A nanobody against a winged helix-turn-helix domain from Dokdonella

The nanobody covered a largely helical surface of a winged helix-turn-helix domain-containing protein from Dokdonella. Aromatic, aliphatic and acidic side chains lined the middle of this patch, and arginine-bearing loops flanked it. Every structure and every statement about binding here comes from computational prediction, not measurement.

Target sequence: MRSPITYLFDDFRLDRSARELRRDGVPVTVPTRVFDCLLYLIENRERAVGRDELVAALWGRVDVSDAQLGQIVLRARRAIGDDGNDQRYIRTMPKFGYRWLA

Starting nanobody: QVQLQESGGGLVQAGGSLRLSCVASGRIDDLNLNVWFRQAPGKERKFVAAIKDDRGTYAESVKGRFTISRDNAKNTVHLQMNSLKPEDTAVYYCHSYDFGEGRSYWGKGTQVTVSS

In silico complex, binder last:
């Protein structure tokens, strides 16, 4: 089974193989951990991704604070025009983790 | 293209031990996140343990009882399960996420049954 090479939402294009995010064809520069956050949530969009799983995926360790994870998620939301109030694409699942909506 | 095959499941008495193995058909290395999930009948699939950069992360319910490890030379991930309880009964799934390519791979699962 092959995952899509490109994910399209609103005016964004996330290219999995090129590891690029674009808005209306213009590159959106994000740190690697922010890009990996977006990609991981999208690749696992069929389910909610728990906090410990996401921390392991992004840092490879457990001693990451909720604030540190929250900052990466905040930056991921900002990169795609999402926010914590609307949560159009990244939904917070209270006391559990996050889920990609699309 | 990576394929994952789990083995080592079975029936065991409470308090016993099992060692699960997940063999990958392709290379797994430091760029992979390897995860064990489990799914009890009628329940959602739940995180058990993950390994990346030789560091293990564990669900609270299994801390101190389960140990995840990876043998990159053999493309194998292990889950050592000690002090097993009936609530550990589930199908255990191996998952590998390749950060280099941004791809997920899943095994077909192996049944673990813990009797009282």
């Amino acid at each position: 089974m092959r995952s899509p090479i490109t994910y399209l939402f609103d005016d964004f294009r996330l290219d999995r193989s090129a590891r690029e995010l674009r808005r209306d064809g213009v590159p959106v520069t994000v740190p690697t951990r922010v890009f990996d956050c977006l990609l991981y949530l999208i690749e696992n969009r069929e389910r909610a991704v728990g906090r410990d799983e996401l921390v392991a995926a992004l840092w490879g360790r457990v001693d990451v604070s909720d604030a540190q994870l929250g900052q990466i998620v905040l930056r991921a939301r900002r990169a795609i025009g999402d926010d914590g109030n609307d949560q159009r694409y990244i939904r917070t699942m209270p006391k559990f983790g996050y889920r990609w909506l699309a | 293209q990576v394929q994952l095959q789990e083995s080592g499941g079975g029936l065991v008495q409470a308090g016993g031990s099992l060692r699960l193995s997940c063999v990958a058909s392709g290379r797994i290395d430091d760029l992979n996140l390897n995860v064990w999930f489990r799914q009890a009948p009628g329940k959602e699939r739940k995180f058990v343990a993950a390994i990346k950069d030789d560091r293990g992360t564990y669900a609270e319910s299994v801390k101190g009882r389960f140990t995840i490890s990876r043998d990159n030379a053999k493309n194998t991930v292990h889950l050592q399960m000690n002090s097993l309880k009936p609530e550990d009964t589930a199908v255990y799934y191996c998952h590998s996420y390749d950060f280099g390519e941004g791809r997920s791979y899943w095994g077909k699962g192996t049944q673990v049954t813990v009797s009282s």

Numbering runs sequentially along each chain, without an antibody scheme, and edits always refer to the binder.

In the starting model, the binder's CDR1 residue L33 rested on target Y40, A56 and A57, while framework residues F37 and F47 covered target E53. CDR2 reached the target loop from G60 to V62, and CDR3 stretched from target Y40 and E43 toward R16 and R19. This design was the first running best.

The variant T57D+R103H ranked worse. In CDR2, T57 had packed against target A56 and V62, and in CDR3, R103 had lain against target R16 despite their shared positive charge. The variant had no reliable pose, so its contacts could not be read. Aspartate may suit that small nonpolar patch poorly, but neither edit was tested alone.

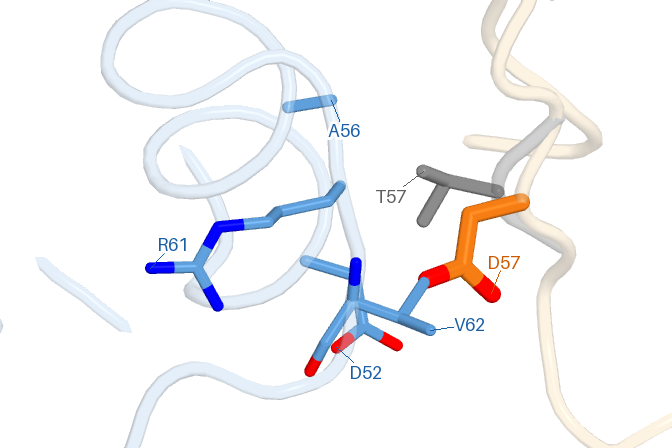
T57D laid onto the earlier pose near target D52, A56, R61 and V62, with the old side chain gray, the new one orange and target residues blue. The close-ups each come from a single predicted structure, whose polar contacts are dashed; only those that persist from model to model count as bonds in the text.

L33Y+F99W was predicted to impair binding. L33 had sat against target Y40, A56 and A57, while F99 in CDR3 had packed on target D36 and A57 and hydrogen-bonded through its backbone to R19. The variant could not be placed with confidence. Both edits added bulk beside target A57, where there may have been little room.

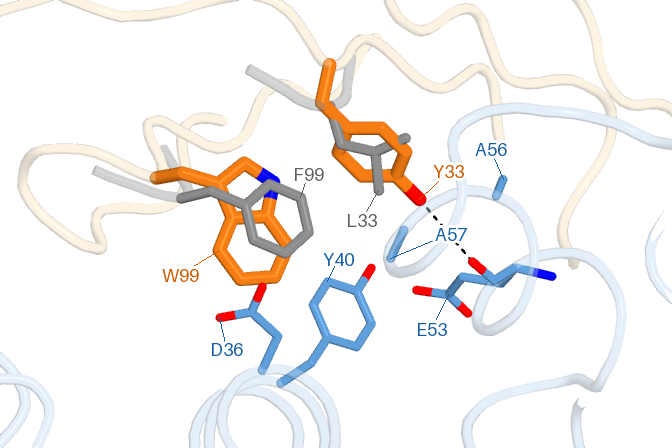
L33Y and F99W with target D36, Y40, E53, A56 and A57.

R55G+G56L, in CDR2, was predicted to improve binding and became the running best. R55 had pressed against target R61, another positive side chain, whereas G55 only grazed target G60. L56 brushed target G60 and V62, adding little to the old glycine's light touch on V62. Farther away, the backbone of binder S104 gained a hydrogen bond to target E43. Relief of charge repulsion is a plausible explanation, although the edits were not separated.

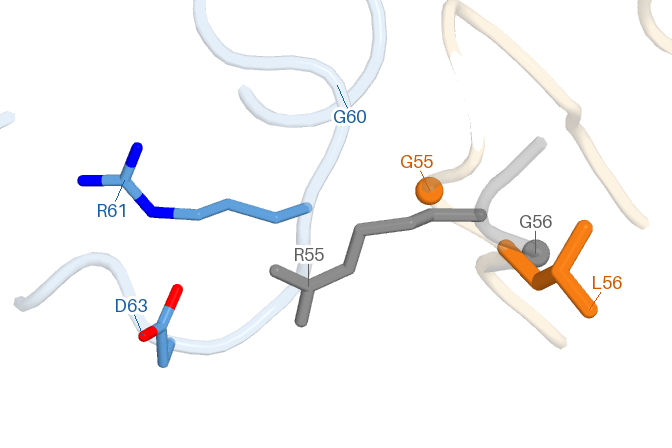
R55G and G56L beside target G60, R61 and D63.

With T57G+G100I, the design ranked lower. T57 had by now been packing on target D52 and V62, and glycine kept only a faint contact with V62. Position 100 in CDR3 made no consistent target contact as either residue, and the bond from binder S104 to target E43 disappeared. Isoleucine may have restricted a loop shape that glycine allowed, but the contacts did not show which edit mattered.

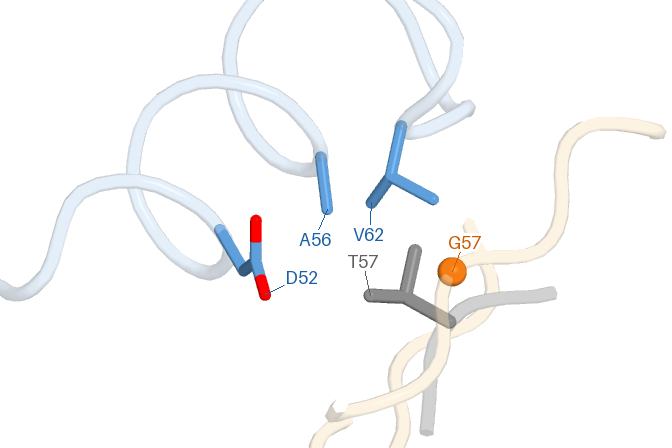
T57G near target D52, A56 and V62.

T57Q+F99A was predicted to be strongly damaging. The binder moved to a different pose, in which Q57 retained target V62 but not D52. A99 held none of the phenylalanine's contacts with target R19, D36 and A57, suggesting that the ring had helped to seat CDR3.

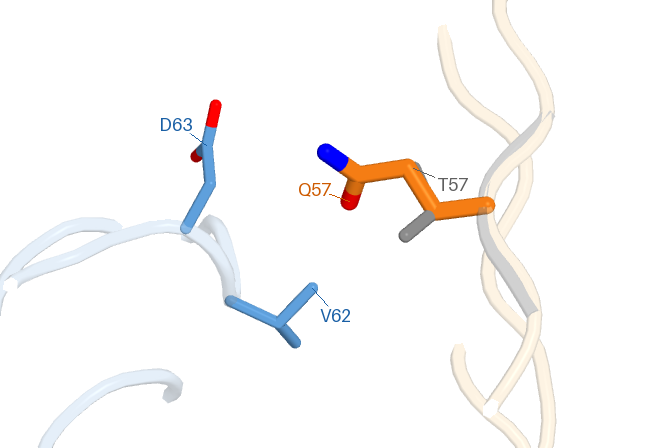
T57Q near target V62 and D63, with the old binder laid onto the new pose.

K52S+R103E ranked far worse. K52 in CDR2 had lain along target A57 and G60, and R103 against target R2 and R16. Glutamate might be expected to suit those arginines, yet no dependable pose emerged. Losing the long lysine side chain may have outweighed any gain, or the charge reversal may itself have been unhelpful.

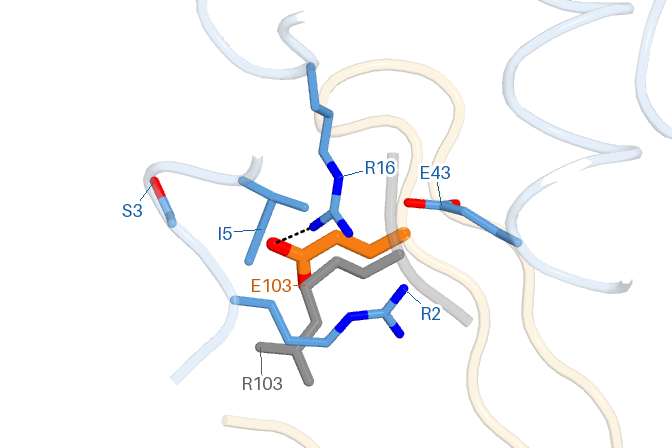
R103E among target R2, S3, I5, R16 and E43.

The CDR3 pair H95R+G102T was predicted to destabilize the complex severely. H95 had lightly touched target Y40, N44 and R47, and the backbone of G102 had hydrogen-bonded to target R16. The variant's placement was uncertain. Arginine could have been repelled by target R47, and branched threonine could have strained the loop.

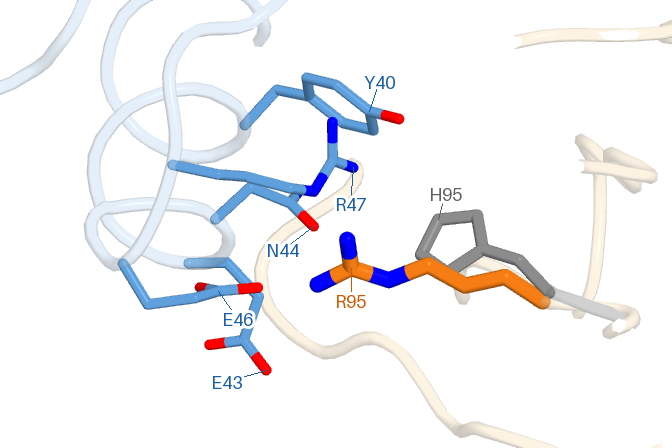
H95R laid onto the earlier pose near target Y40, E43, N44, E46 and R47.

Y97E+G102Y also ranked much lower. The ring of Y97 in CDR3 had packed on target Y40 and E43, and the variant yielded no trustworthy pose. Glutamate would remove that aromatic surface and bring a negative charge toward E43, while tyrosine at 102 might disturb the backbone bond to target R16.

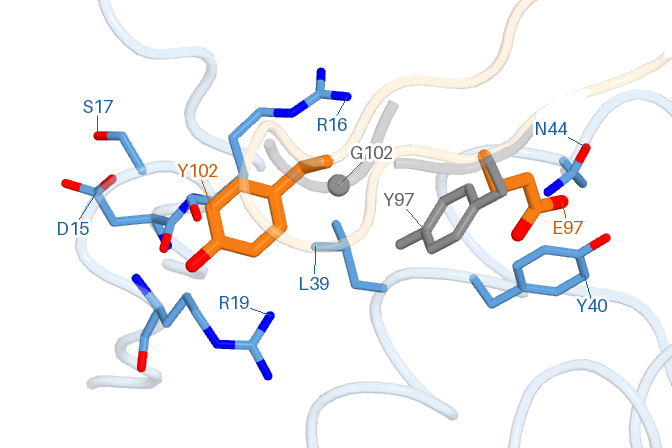
Y97E and G102Y laid onto the earlier pose, with target R16, R19, L39, Y40 and N44.

For G55T+L56W, the prediction was greatly impaired binding. Where G55 and L56 had only skimmed the target, T55 packed on target G60 and hydrogen-bonded to its backbone, and W56 formed a backbone-to-backbone bond with it. Binder K52 also gained a bond to the backbone of target A57. These contacts did not explain the result, a reminder that extra hydrogen bonds need not mean a better design.

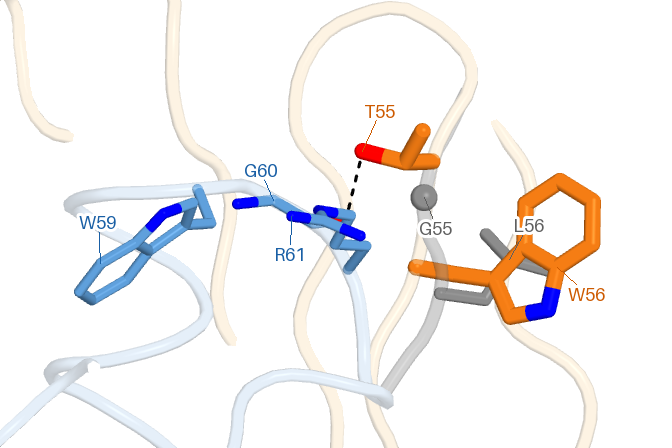
G55T and L56W beside target W59, G60 and R61.

Y97D+Y105K ranked far below the running best and could not be docked reliably. Y97 had covered target Y40 and E43, while Y105 in CDR3 had just reached target R2. Each edit traded a ring for a charge matching that of its target neighbor, so repulsion and lost packing could both have contributed.

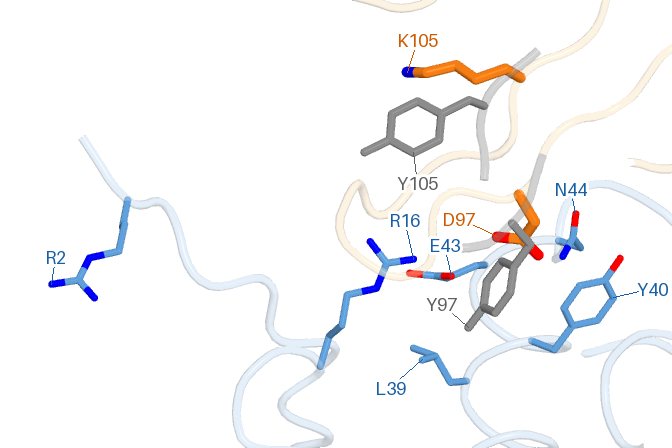
Y97D and Y105K with target R2, R16, L39, Y40, E43 and N44.

F99M+G102W was predicted to be highly damaging. Positions 99 and 102 had supplied backbone bonds to target R19 and R16, but the variant had no well-defined pose. Flexible methionine may be a poor substitute for a flat ring against target D36 and A57, and tryptophan may not fit where glycine did.

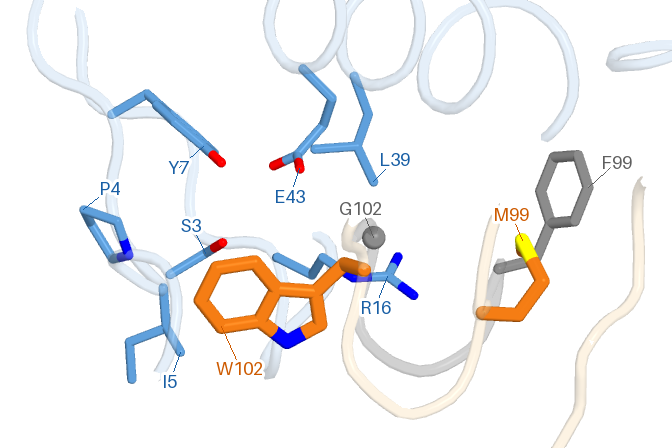
F99M and G102W near target I5, Y7, R16, L39 and E43.

T57G+Y97F was predicted to stabilize the complex and was carried forward as the running best. F97 kept the tyrosine's packing on target Y40 and E43 and added L39, a nonpolar neighbor that may prefer a ring without a hydroxyl. G57 gave up threonine's packing and only brushed target G60 and V62. Meanwhile, binder F47 extended onto target A56 and V62, and binder L56 formed a backbone-to-backbone bond with target G60. Binder L33 lost its packing on target A56, as did R103 on target R16. Glycine may have let the framework settle closer, but T57G had ranked lower alongside G100I, so its own contribution stayed uncertain.

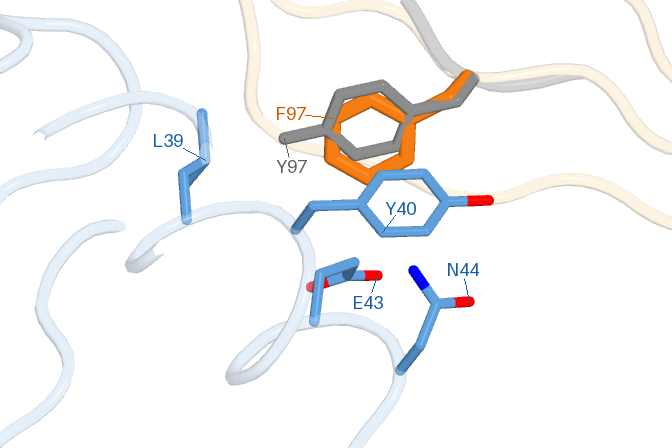
Y97F against target L39, Y40, E43 and N44.

F99I+R103N ranked far lower, and its pose was unresolved. F99 had now been packing on target Y40 as well as D36 and A57, a span that branched isoleucine may cover poorly. Asparagine removed the positive charge near target R2 and R16, but any benefit went unseen in this pairing.

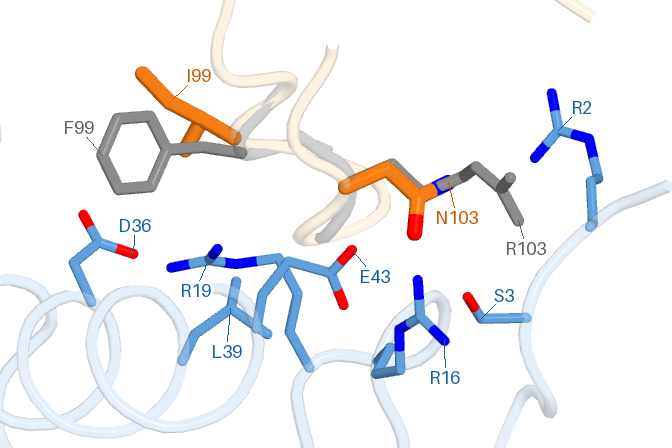
F99I and R103N laid onto the earlier pose near target R2, R16, R19, D36 and L39.

H95G+F99L was predicted to impair binding severely. H95 had been hydrogen-bonding to target Y40, whereas glycine made no lasting contact. The binder adopted another pose, with L99 on target G60, away from the phenylalanine's site. Removing both rings next to Y40 probably left too little to hold the original orientation.

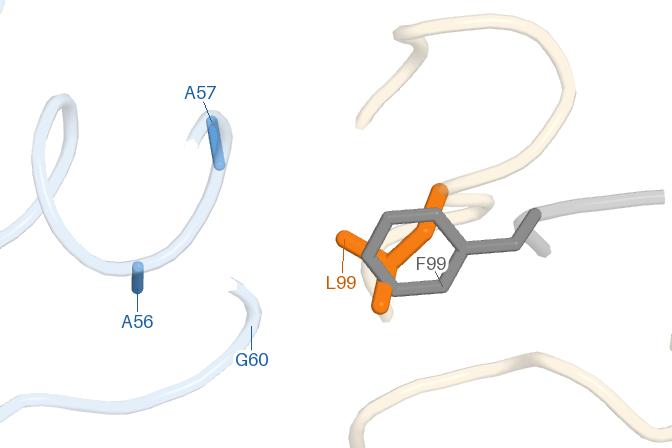
F99L near target A56, A57 and G60, with the old binder laid onto the new pose.

The variant L33I+L56Y ranked much worse. L33 had packed on target Y40 and A57, while I33 touched A56 and A57 instead, and binder H95 lost its bond to Y40. Y56 preserved the backbone bond to target G60. The looser hold on Y40 is a plausible cause, though tyrosine's bulk could also have mattered.

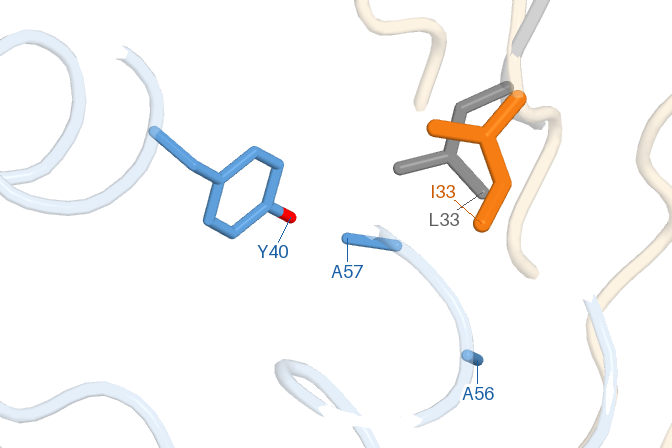
L33I with target Y40, A56 and A57.

G55R+F97Y, which restored two starting residues, was predicted to be very damaging. In place of glycine's slight contact, R55 packed on target G60 and brought its charge back near R61. Y97 kept target Y40 and E43 but lost L39. This supported the value of G55 and F97 together, without apportioning it.

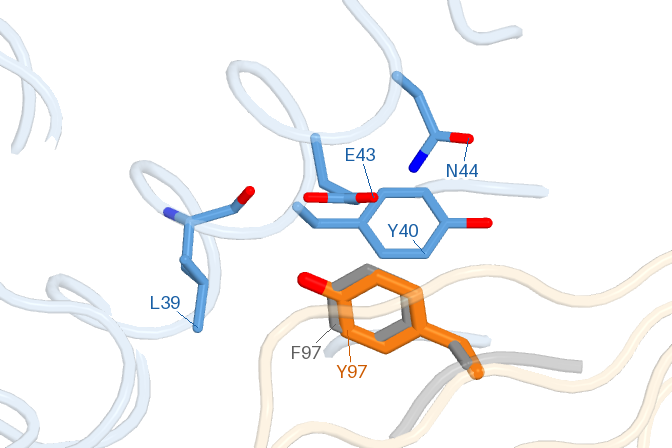
F97Y against target L39, Y40, E43 and N44.

G57P+Y58I, in CDR2, was predicted to be tolerated, ranking about level with the running best, which was kept. P57 lost glycine's faint contacts, while I58 packed on target A56, G60, R61 and V62, where tyrosine had only grazed V62. However, binder F47 left target A56 and V62, and binder L56 lost its bond to G60. Gains and losses apparently balanced.

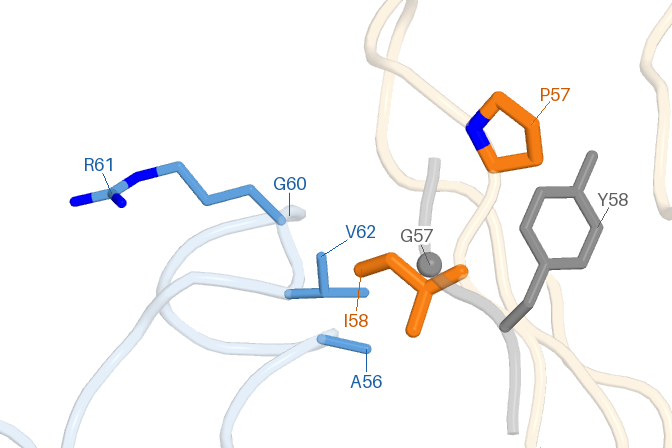
G57P and Y58I beside target A56, G60, R61 and V62.

The best design overall carried R55G+G56L+T57G+Y97F. It ranked far higher than the start, and its interface was predicted with confidence.

Final nanobody: QVQLQESGGGLVQAGGSLRLSCVASGRIDDLNLNVWFRQAPGKERKFVAAIKDDGLGYAESVKGRFTISRDNAKNTVHLQMNSLKPEDTAVYYCHSFDFGEGRSYWGKGTQVTVSS

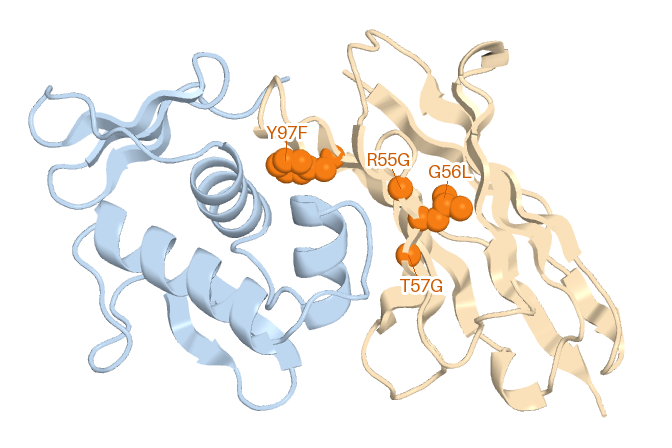
The whole final complex, with the target pale blue, the binder pale orange and side chains that differ from the start as orange spheres.

The predictions favored a binder that surrounds target Y40 with leucine at 33, a hydrogen-bonding histidine at 95, and phenylalanines at 97 and 99, with F97 also reaching target L39. Framework aromatics completed the cover, with F37 and F47 over the helix bearing target E53, and W106 on target R47. CDR2 did best with K52 along target A57, small residues at 55 and 57, and L56 bonding through its backbone to target G60. In CDR3, the backbones of F99 and G102 held target R19 and R16, and S104 bonded to target N44.

Because edits came in pairs, the cautions are inferences. The predictions disfavored arginine at 55 near target R61, acidic residues at 97 near target E43, large aromatics at 56, and every replacement tried for L33, H95, F99 or G102. They also gave no support to changing binder R103, despite its positive neighbors on the target.